Nanobody substitutions against a clostridial DnaJ domain-containing protein

The target is a DnaJ domain-containing protein from Clostridia, possibly just one domain of it: MPNPFETLGIDRAADRKAIHQAYRSLARRWHPDRFAAGPERAWAEGRMVEINSAYAECLRLAGSPSLEEESALADAEQLLRDNQPMHARRLLMGMAGRCPQWNYLFGRALSMLNEHEKAATYLGVAARQRPDNVEYARAYQEAEGKLYASRKHAFRRIFARGG

The starting nanobody, numbered sequentially and not by an antibody scheme, is: QVQLQESGGGLVQAGGSLRLSCAASGSTIRNLIVGWYRQAPGKQREFVAISDSTSANYAGSVKGRFTISRDNAKNTVYLQMNSLEPEDTAVYYCNVRTDDGSYWGQGTQVTVSA

In silico complex, binder last:
């Protein structure tokens, strides 16, 4: 199958709303009733079949990374496993696409760098983007707990000194 | 609103070639359906060629002899006509279809002499 995002004329990172909007425009433009009976209507009917197929495939792939992005995301995850969060952050910041997995890995990198407020922000985005993903939800809850504990510790240190 | 201006018509002997141009203004044609139709004297307008950005379709009588193309940078549609026959004599009309309607040029005369 050709690239279904190219068939709809939209970016590979398009969300479901953008996919639906592109489909509605193409379906209106290619509606067979707008063509006189004969070869042009037959051609339009064939184009509608292709557009319908691409729409279904884009919805299935929505938020999924490209093959090149999948490789970069795998490298970033390995760097995190090797306790190299600064390198993982740098690699992730160089990527154009920010899919749910990107948000998850970036938030994990920030958490390992003790940037707990930012970590919770990105992990929260990933968890909302994929609410059925148990790991994203777990990571978000962990980051929120670390943020709360960090604020609590800073508060206690200030008041202990002030006496 | 799309405006279309055809050019390139004229008188040509049978077996010859012509290239018709259709300059569009008021909208880009990049993602639009474009086509060519023709009308001979005393006959109904008939389909010649139609395309989108990825494919094209032709009337059986012109398949293999005519080619529709476009140049998005110039916002122009072309019809390359080879192996012309007297039966190809007609006024040729450019057509562009948008989400909301279709637009036509004023036509350019092609006359093929025996």
């Amino acid at each position: 199958m050709p690239n279904p995002f190219e068939t709809l004329g939209i970016d590979r990172a398009a969300d479901r709303k953008a996919i639906h909007q592109a489909y509605r425009s193409l379906a209106r433009r290619w509606h067979p009733d707008r063509f006189a009976a004969g070869p042009e209507r037959a051609w339009a009917e064939g184009r509608m079949v292709e557009i319908n197929s691409a729409y279904a495939e884009c919805l299935r792939l929505a938020g999924s990374p490209s093959l090149e992005e999948e490789s970069a995301l795998a490298d970033a995850e390995q760097l995190l496993r090797d306790n190299q969060p600064m390198h993982a952050r740098r690699l992730l910041m160089g990527m154009a696409g920010r899919c749910p997995q990107w948000n998850y890995l970036f938030g994990r990198a920030l958490s390992m760098l003790n940037e707990h407020e930012k970590a919770a922000t990105y992990l929260g985005v990933a968890a909302r983007q994929r609410p059925d993903n148990v790991e994203y939800a777990r990571a978000y809850q962990e980051a929120e707990g670390k943020l709360y504990a960090s604020r609590k510790h800073a508060f206690r240190r200030i008041f202990a000194r002030g006496g | 609103q799309v405006q279309l201006q055809e050019s390139g018509g004229g008188l040509v002997q049978a077996g010859g070639s012509l290239r018709l141009s259709c300059a569009a203004s008021g909208s880009t044609i990049r993602n639009l359906i474009v086509g060519w139709y023709r009308q001979a004297p005393g006959k109904q307008r008939e389909f010649v060629a139609i395309s989108d950005s990825t494919s094209a379709n032709y009337a059986g009588s012109v398949k293999g002899r005519f080619t529709i193309s476009r140049d998005n940078a110039k916002n122009t549609v072309y019809l390359q006509m080879n192996s012309l026959e007297p039966e190809d004599t007609a006024v040729y009309y450019c057509n562009v279809r948008t989400d909301d309607g279709s637009y036509w040029g004023q036509g350019t005369q092609v006359t093929v002499s025996a």

All structures and binding outcomes here are computed predictions, not measurements.

What does G101D do in the binder's CDR3 loop? It brings a predicted gain and becomes the baseline, the design on which further substitutions are made and judged. Asp101 keeps glycine's backbone hydrogen bond to target Arg34. Nearby, binder Asp99 now rests against target Ser25, and binder Asp100 forms a salt bridge with target Arg28. Replacing a flexible glycine may steady the loop and help its neighbours engage.

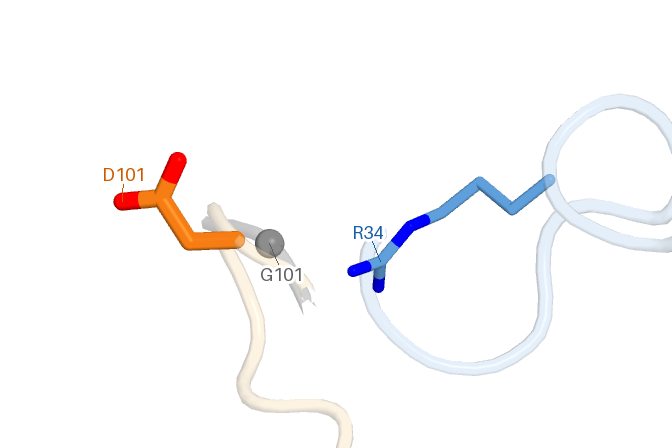
G101D beside target Arg34, with the old side chain gray, the new one orange and the target blue. In every panel, a dashed line is a polar contact in that particular model; only those that persist from model to model count as bonds in the text.

What happens with I50V in CDR2 plus D101P? The predicted loss is large, and the baseline stays. No reliable pose emerges. In the baseline, Ile50 lies against target Phe35 and Trp43, and the backbone of Asp101 bonds to target Arg34. Valine offers less surface and proline has no backbone amide hydrogen, so either could be responsible.

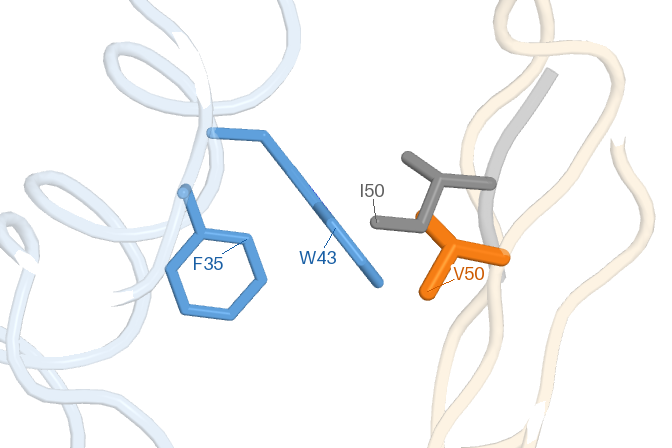
I50V with target Phe35 and Trp43.

How does D99P fare in CDR3? It gives a large predicted loss and is dropped. Binder Asp99 touches and hydrogen-bonds to target Ser25, pairs with target Arg28 and Arg29, and bonds through its backbone to target Arg34. The proline design cannot be placed with confidence, plausibly because it removes a charge suited to this basic helix and also constrains the backbone.

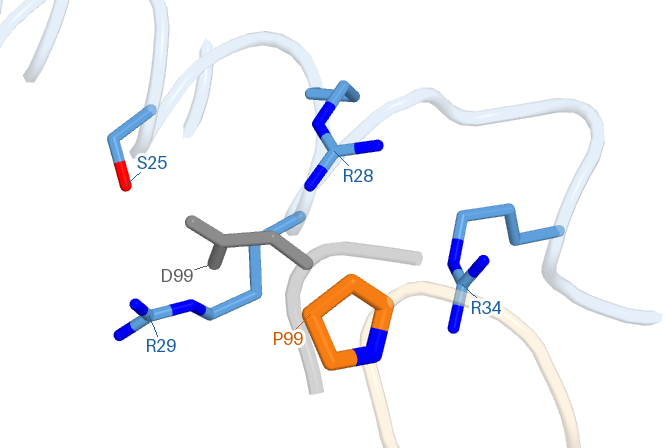
D99P with target Ser25, Arg28, Arg29 and Arg34.

Does lengthening an acidic side chain with D101E matter? The prediction is about unchanged, so Asp101 stays. Glutamate makes the same backbone hydrogen bond to target Arg34, which suggests that side-chain length matters little here.

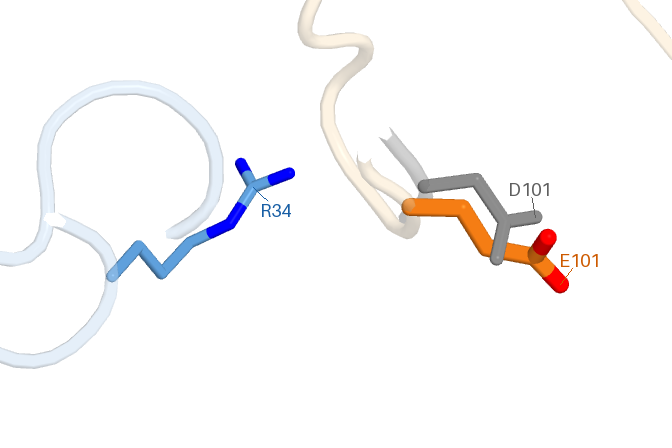
D101E with target Arg34.

What about N57V in CDR2? A predicted gain makes this the new baseline. Asn57 hydrogen-bonds to the backbone of target Pro39 and touches target Trp43, whereas valine gives up the bond and nestles against both rings. Binder Ile33 also reaches target Trp43, and binder Ile50 reaches target Glu40. A nonpolar side chain seems to suit this patch better than an amide.

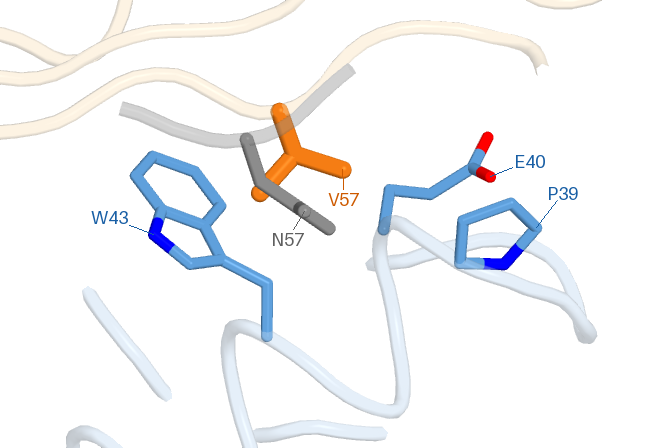
N57V with target Pro39, Glu40 and Trp43.

What comes of pairing N31S in CDR1 with D101P? The result is a large predicted loss, and neither is kept. Ser31 preserves the backbone bond to target Arg29, but Pro101 loses its bond to target Arg34 and only grazes it. Binder Asp100 picks up a backbone bond to that arginine while losing its salt bridge to target Arg28, and binder Ile50 leaves target Glu40. Proline is the likelier cause, though it is not tested alone.

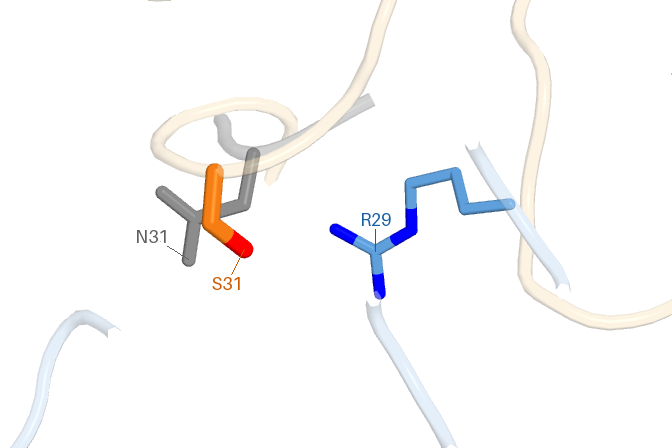
N31S with target Arg29.

What if R97D reverses a charge in CDR3? This design is set aside with a large predicted loss. Binder Arg97 hydrogen-bonds to the backbone of target Arg34 and lies along target Phe35, while the aspartate design has no dependable pose. Aspartate is probably too short to replace those contacts, and it cannot donate a hydrogen bond as arginine does.

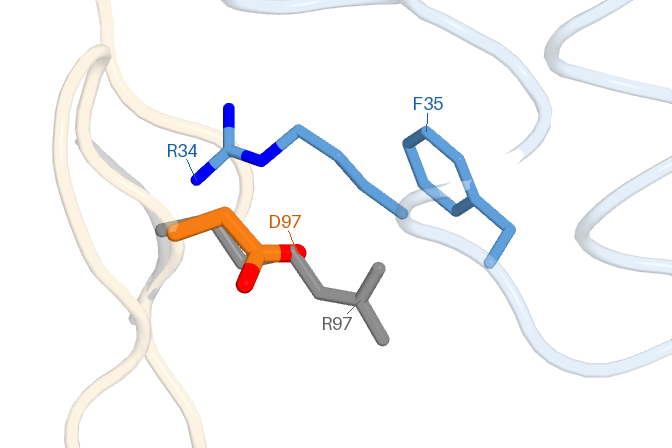
R97D laid onto the baseline pose, with target Arg34 and Phe35.

How does the small, uncharged serine of D101S compare? It is predicted to be roughly neutral, leaving the baseline in place. The backbone bond to target Arg34 persists, although binder Asp99 loses its salt bridge to target Arg28. Neither that bridge nor a charge at binder position 101 appears essential.

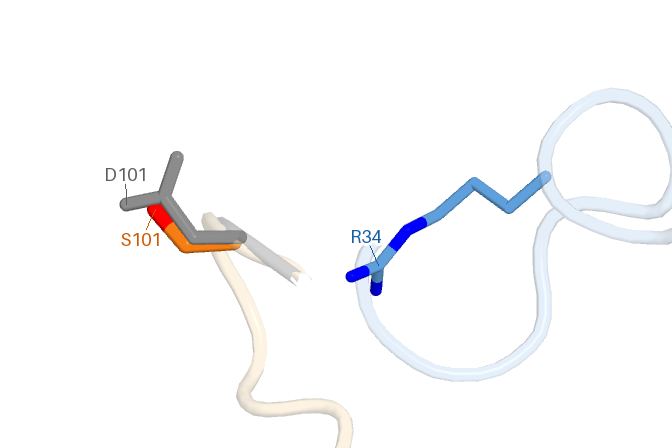
D101S with target Arg34.

What do I50T and D101Y do together? They yield a predicted gain, and both enter the baseline. Ile50 touches target Phe35, Glu40 and Trp43; threonine lets go of the first, keeps the other two and adds a hydrogen bond to the glutamate. Tyr101 retains the backbone bond to target Arg34. Binder Val57 now meets target Glu40, while binder Phe47 leaves target Pro39 and binder Arg97 loses its bond to target Arg34. A hydroxyl beside the glutamate may help, but the two substitutions cannot be credited separately.

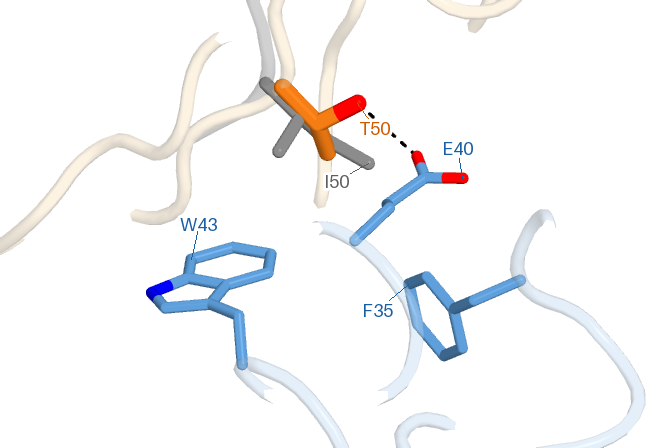
I50T with target Phe35, Glu40 and Trp43.

What follows from S51L and D52L in CDR2 with R97Q and S102Q in CDR3? A large predicted loss rules the set out. In the baseline, Asp52 and Arg97 form salt bridges with target Arg47 and Glu40, respectively, while both serines hardly reach the target. The nanobody now sits differently, with its Leu52 against target Arg28 and His31 and its Leu51 just brushing that histidine. Both new glutamines contact target His20 and Tyr55. Removing two charged residues that also touch the target's aromatic rings may undo the original pose.

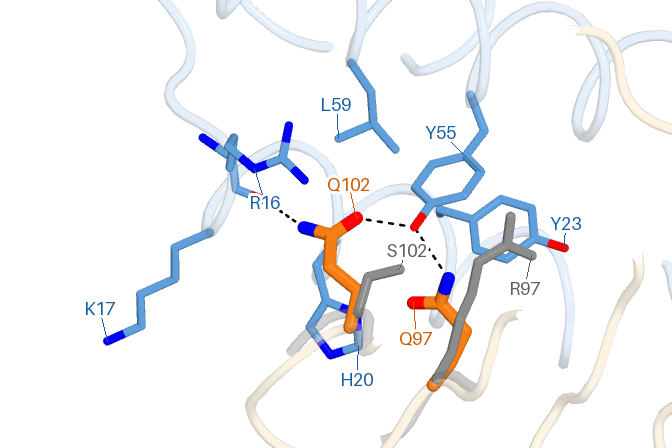
R97Q and S102Q with target Arg16, His20, Tyr23, Tyr55 and Leu59, the baseline binder laid onto this design's pose.

How do I33F in CDR1 and T50V work out? They produce a large predicted loss and are discarded. Phe33 keeps isoleucine's contacts with target Arg29, Trp30 and Phe35 and adds target Trp43, while Val50 loses hold of target Glu40. Binder Phe47 and Arg97 regain their earlier contacts, but binder Asp52, Asp99 and Tyr101 lose polar links to target Arg47, Ser25 and Arg34, respectively. The bulky ring may shift the loops, though its effect is not isolated.

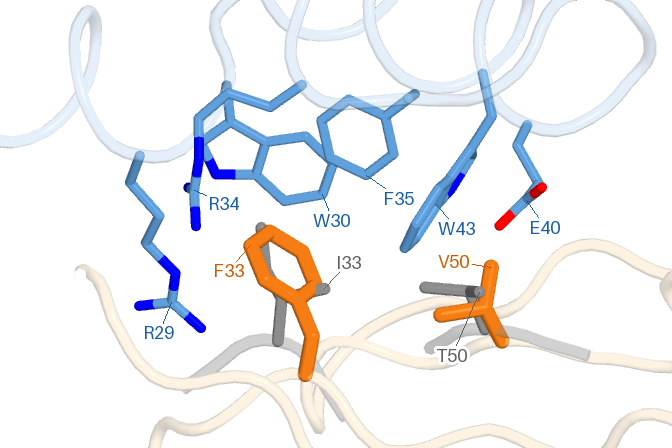
I33F and T50V with target Arg29, Trp30, Arg34, Phe35, Glu40 and Trp43.

What about replacing two aspartates with D52Q and D99E? The baseline stands, as the predicted loss is large. Asp52 contacts target Trp30, Trp43 and Arg47, and Asp99 contacts target Ser25, Arg29 and Arg34. Their replacements sit in a different pose, bonding through their backbones to target His31 and His20, respectively. Glu99 keeps the charge, so length may matter there, but D52Q could also be responsible.

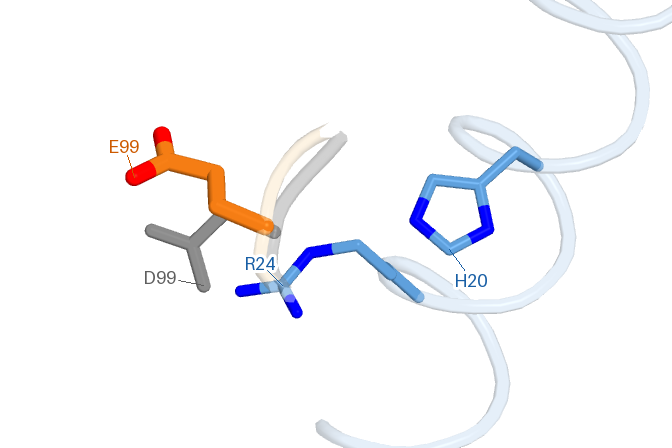
D99E with target His20 and Arg24, the baseline binder laid onto this design's pose.

What does D52E do alone? It makes little predicted difference and is not adopted. Glu52 still lies against target Trp30 and Trp43 but lacks the salt bridge to target Arg47, while binder Ser55 gains packing against target Trp43. The bridge appears dispensable when the tryptophan contacts survive.

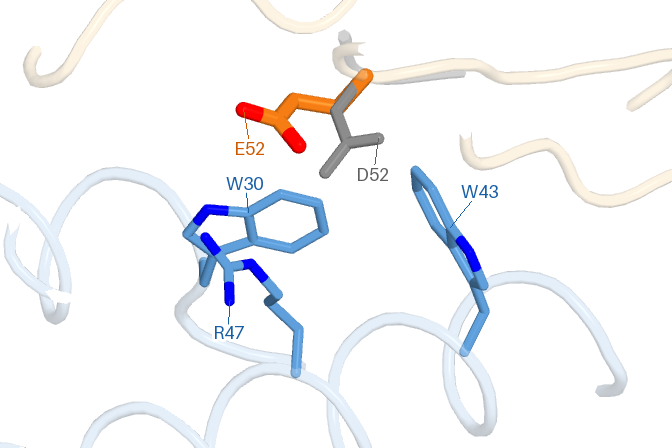
D52E with target Trp30, Trp43 and Arg47.

How does a design with L32T, V57L, Y101D and S102D fare, changing all three loops? It shows a predicted gain, and all four carry forward. Ser102 scarcely reaches target Arg34, whereas Asp102 forms a salt bridge with it, and Asp101 keeps the backbone bond. Leu57 covers target Pro39, Glu40 and Trp43 as valine does. Position 32 goes from no consistent contact to skimming target Arg29. Binder Arg97 regains its bond to the target Arg34 backbone, while binder Thr50 leaves target Glu40 and binder Asp52 leaves target Trp43. The new salt bridge is a plausible explanation, but no design isolates it.

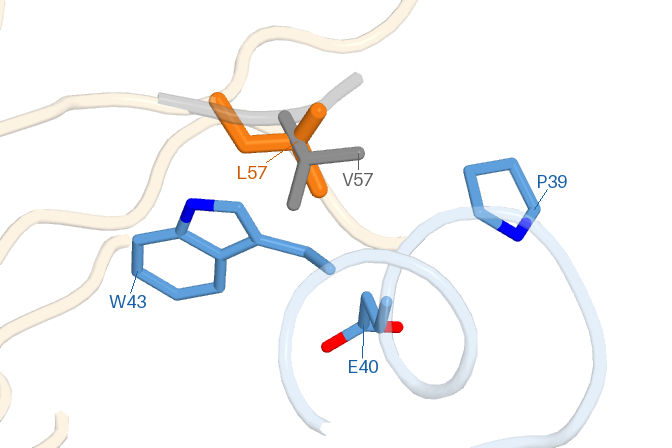
V57L with target Pro39, Glu40 and Trp43.

What if T50I restores the original CDR2 residue? The prediction stays about level, so Thr50 remains. Threonine here touches only target Trp43, and isoleucine adds target Phe35 and Glu40. However, binder Ile33 loses target Phe35 and Trp43, and binder Leu57 loses target Glu40. The neighbours seem to trade contacts on one shared surface.

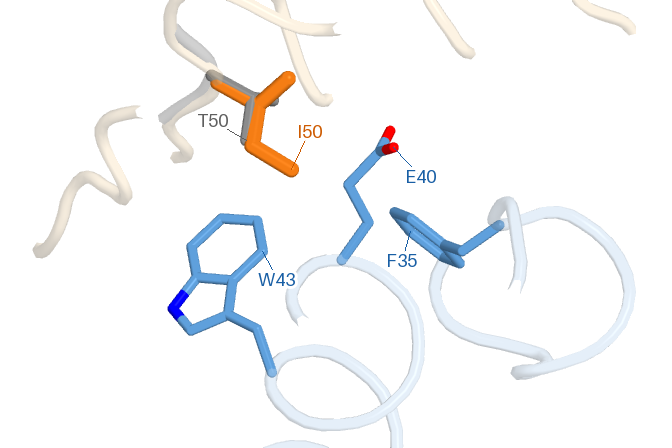
T50I with target Phe35, Glu40 and Trp43.

What is the effect of N31I with R97S? It is a large predicted loss, and both are left behind. In the baseline, the Asn31 backbone bonds to target Arg29, and Arg97 engages target Arg34 and Phe35. The new design has no trustworthy pose to compare. Given R97D, losing the long arginine is a reasonable suspect, although N31I may contribute.

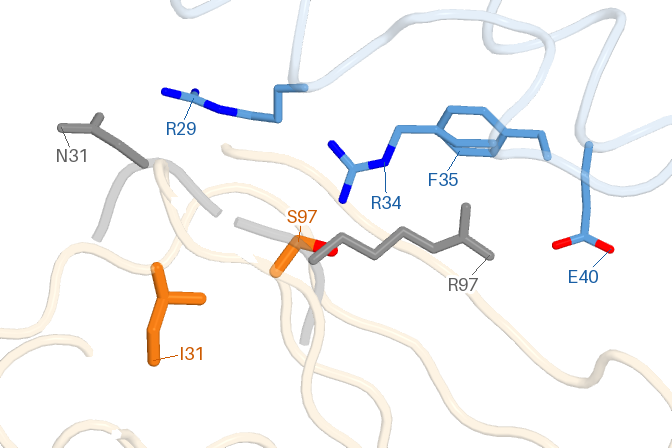
R97S and N31I laid onto the baseline pose, with target Arg29, Arg34, Phe35 and Glu40.

How does CDR3 respond to T98L? The design suffers a large predicted loss, so threonine stays. Leu98 retains the backbone bond to target Arg34, and the only contact lost is between binder Ile33 and target Phe35. The contacts do not explain so large an effect.

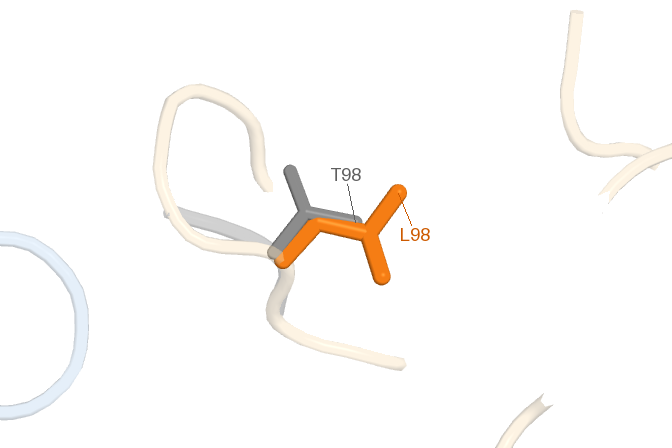
T98L, with no target residue near enough to be drawn.

What happens when D52E, T54L and L57K in CDR2 accompany D99M? They give a large predicted loss and are not kept. The pose is too uncertain to read. D52E alone is neutral on an earlier baseline, and binder Thr54 only grazes target Arg47. Suspicion therefore falls on Lys57, which brings a charge to the rings of target Pro39 and Trp43, and on Met99, which cannot keep aspartate's salt bridge to target Arg29.

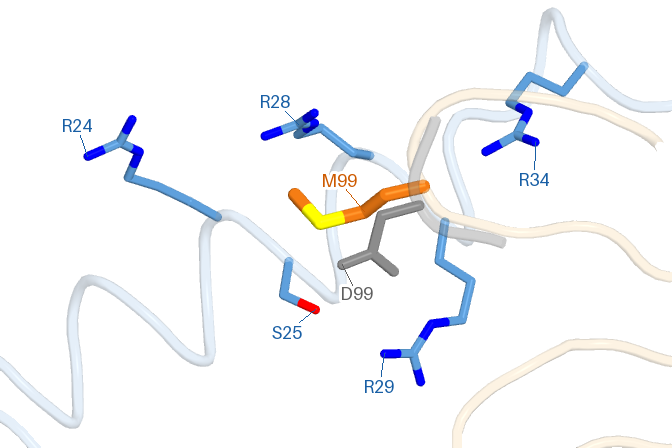
D99M laid onto the baseline pose, with target Arg24, Ser25, Arg28, Arg29 and Arg34.

The best design overall carries L32T, I50T, N57L, G101D and S102D, with a confidently modelled interface and a large predicted gain over the start: QVQLQESGGGLVQAGGSLRLSCAASGSTIRNTIVGWYRQAPGKQREFVATSDSTSALYAGSVKGRFTISRDNAKNTVYLQMNSLEPEDTAVYYCNVRTDDDDYWGQGTQVTVSA

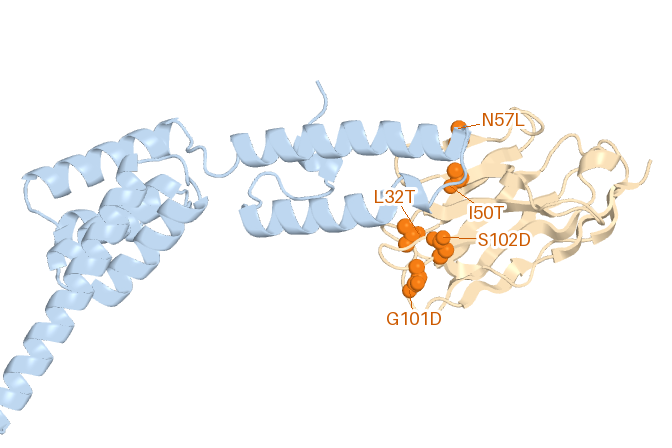
The whole final complex, with the target pale blue, the binder pale orange and side chains that differ from the start as orange spheres.

Against the target's basic stretch of Arg28, Arg29 and Arg34, the predictions favor an acidic CDR3, with binder Asp100, Asp99 and Asp102 pairing with those arginines in that order. The binder's backbone also holds target Arg34 from positions 98, 99 and 101, and target Arg29 from position 31. Binder position 101 accepts aspartate, glutamate, serine or, alongside I50T, tyrosine, whereas Arg97, Thr98 and Asp99 are best left alone.

Against target Trp30, Phe35, Pro39 and Trp43, the predictions favor moderately sized binder side chains: isoleucine at 33, threonine or isoleucine at 50, aspartate or glutamate at 52, and valine or leucine at 57. Binder Ser55 adds a hydrogen bond to target Trp43, and framework Tyr37 and Phe47 meet target Glu40. The predictions argue against proline at binder position 99, aspartate at 97 and leucine at 98. On the weaker evidence of combined substitutions, they also disfavor proline at 101, a bulky ring at 33 and replacing several charged contact residues at once.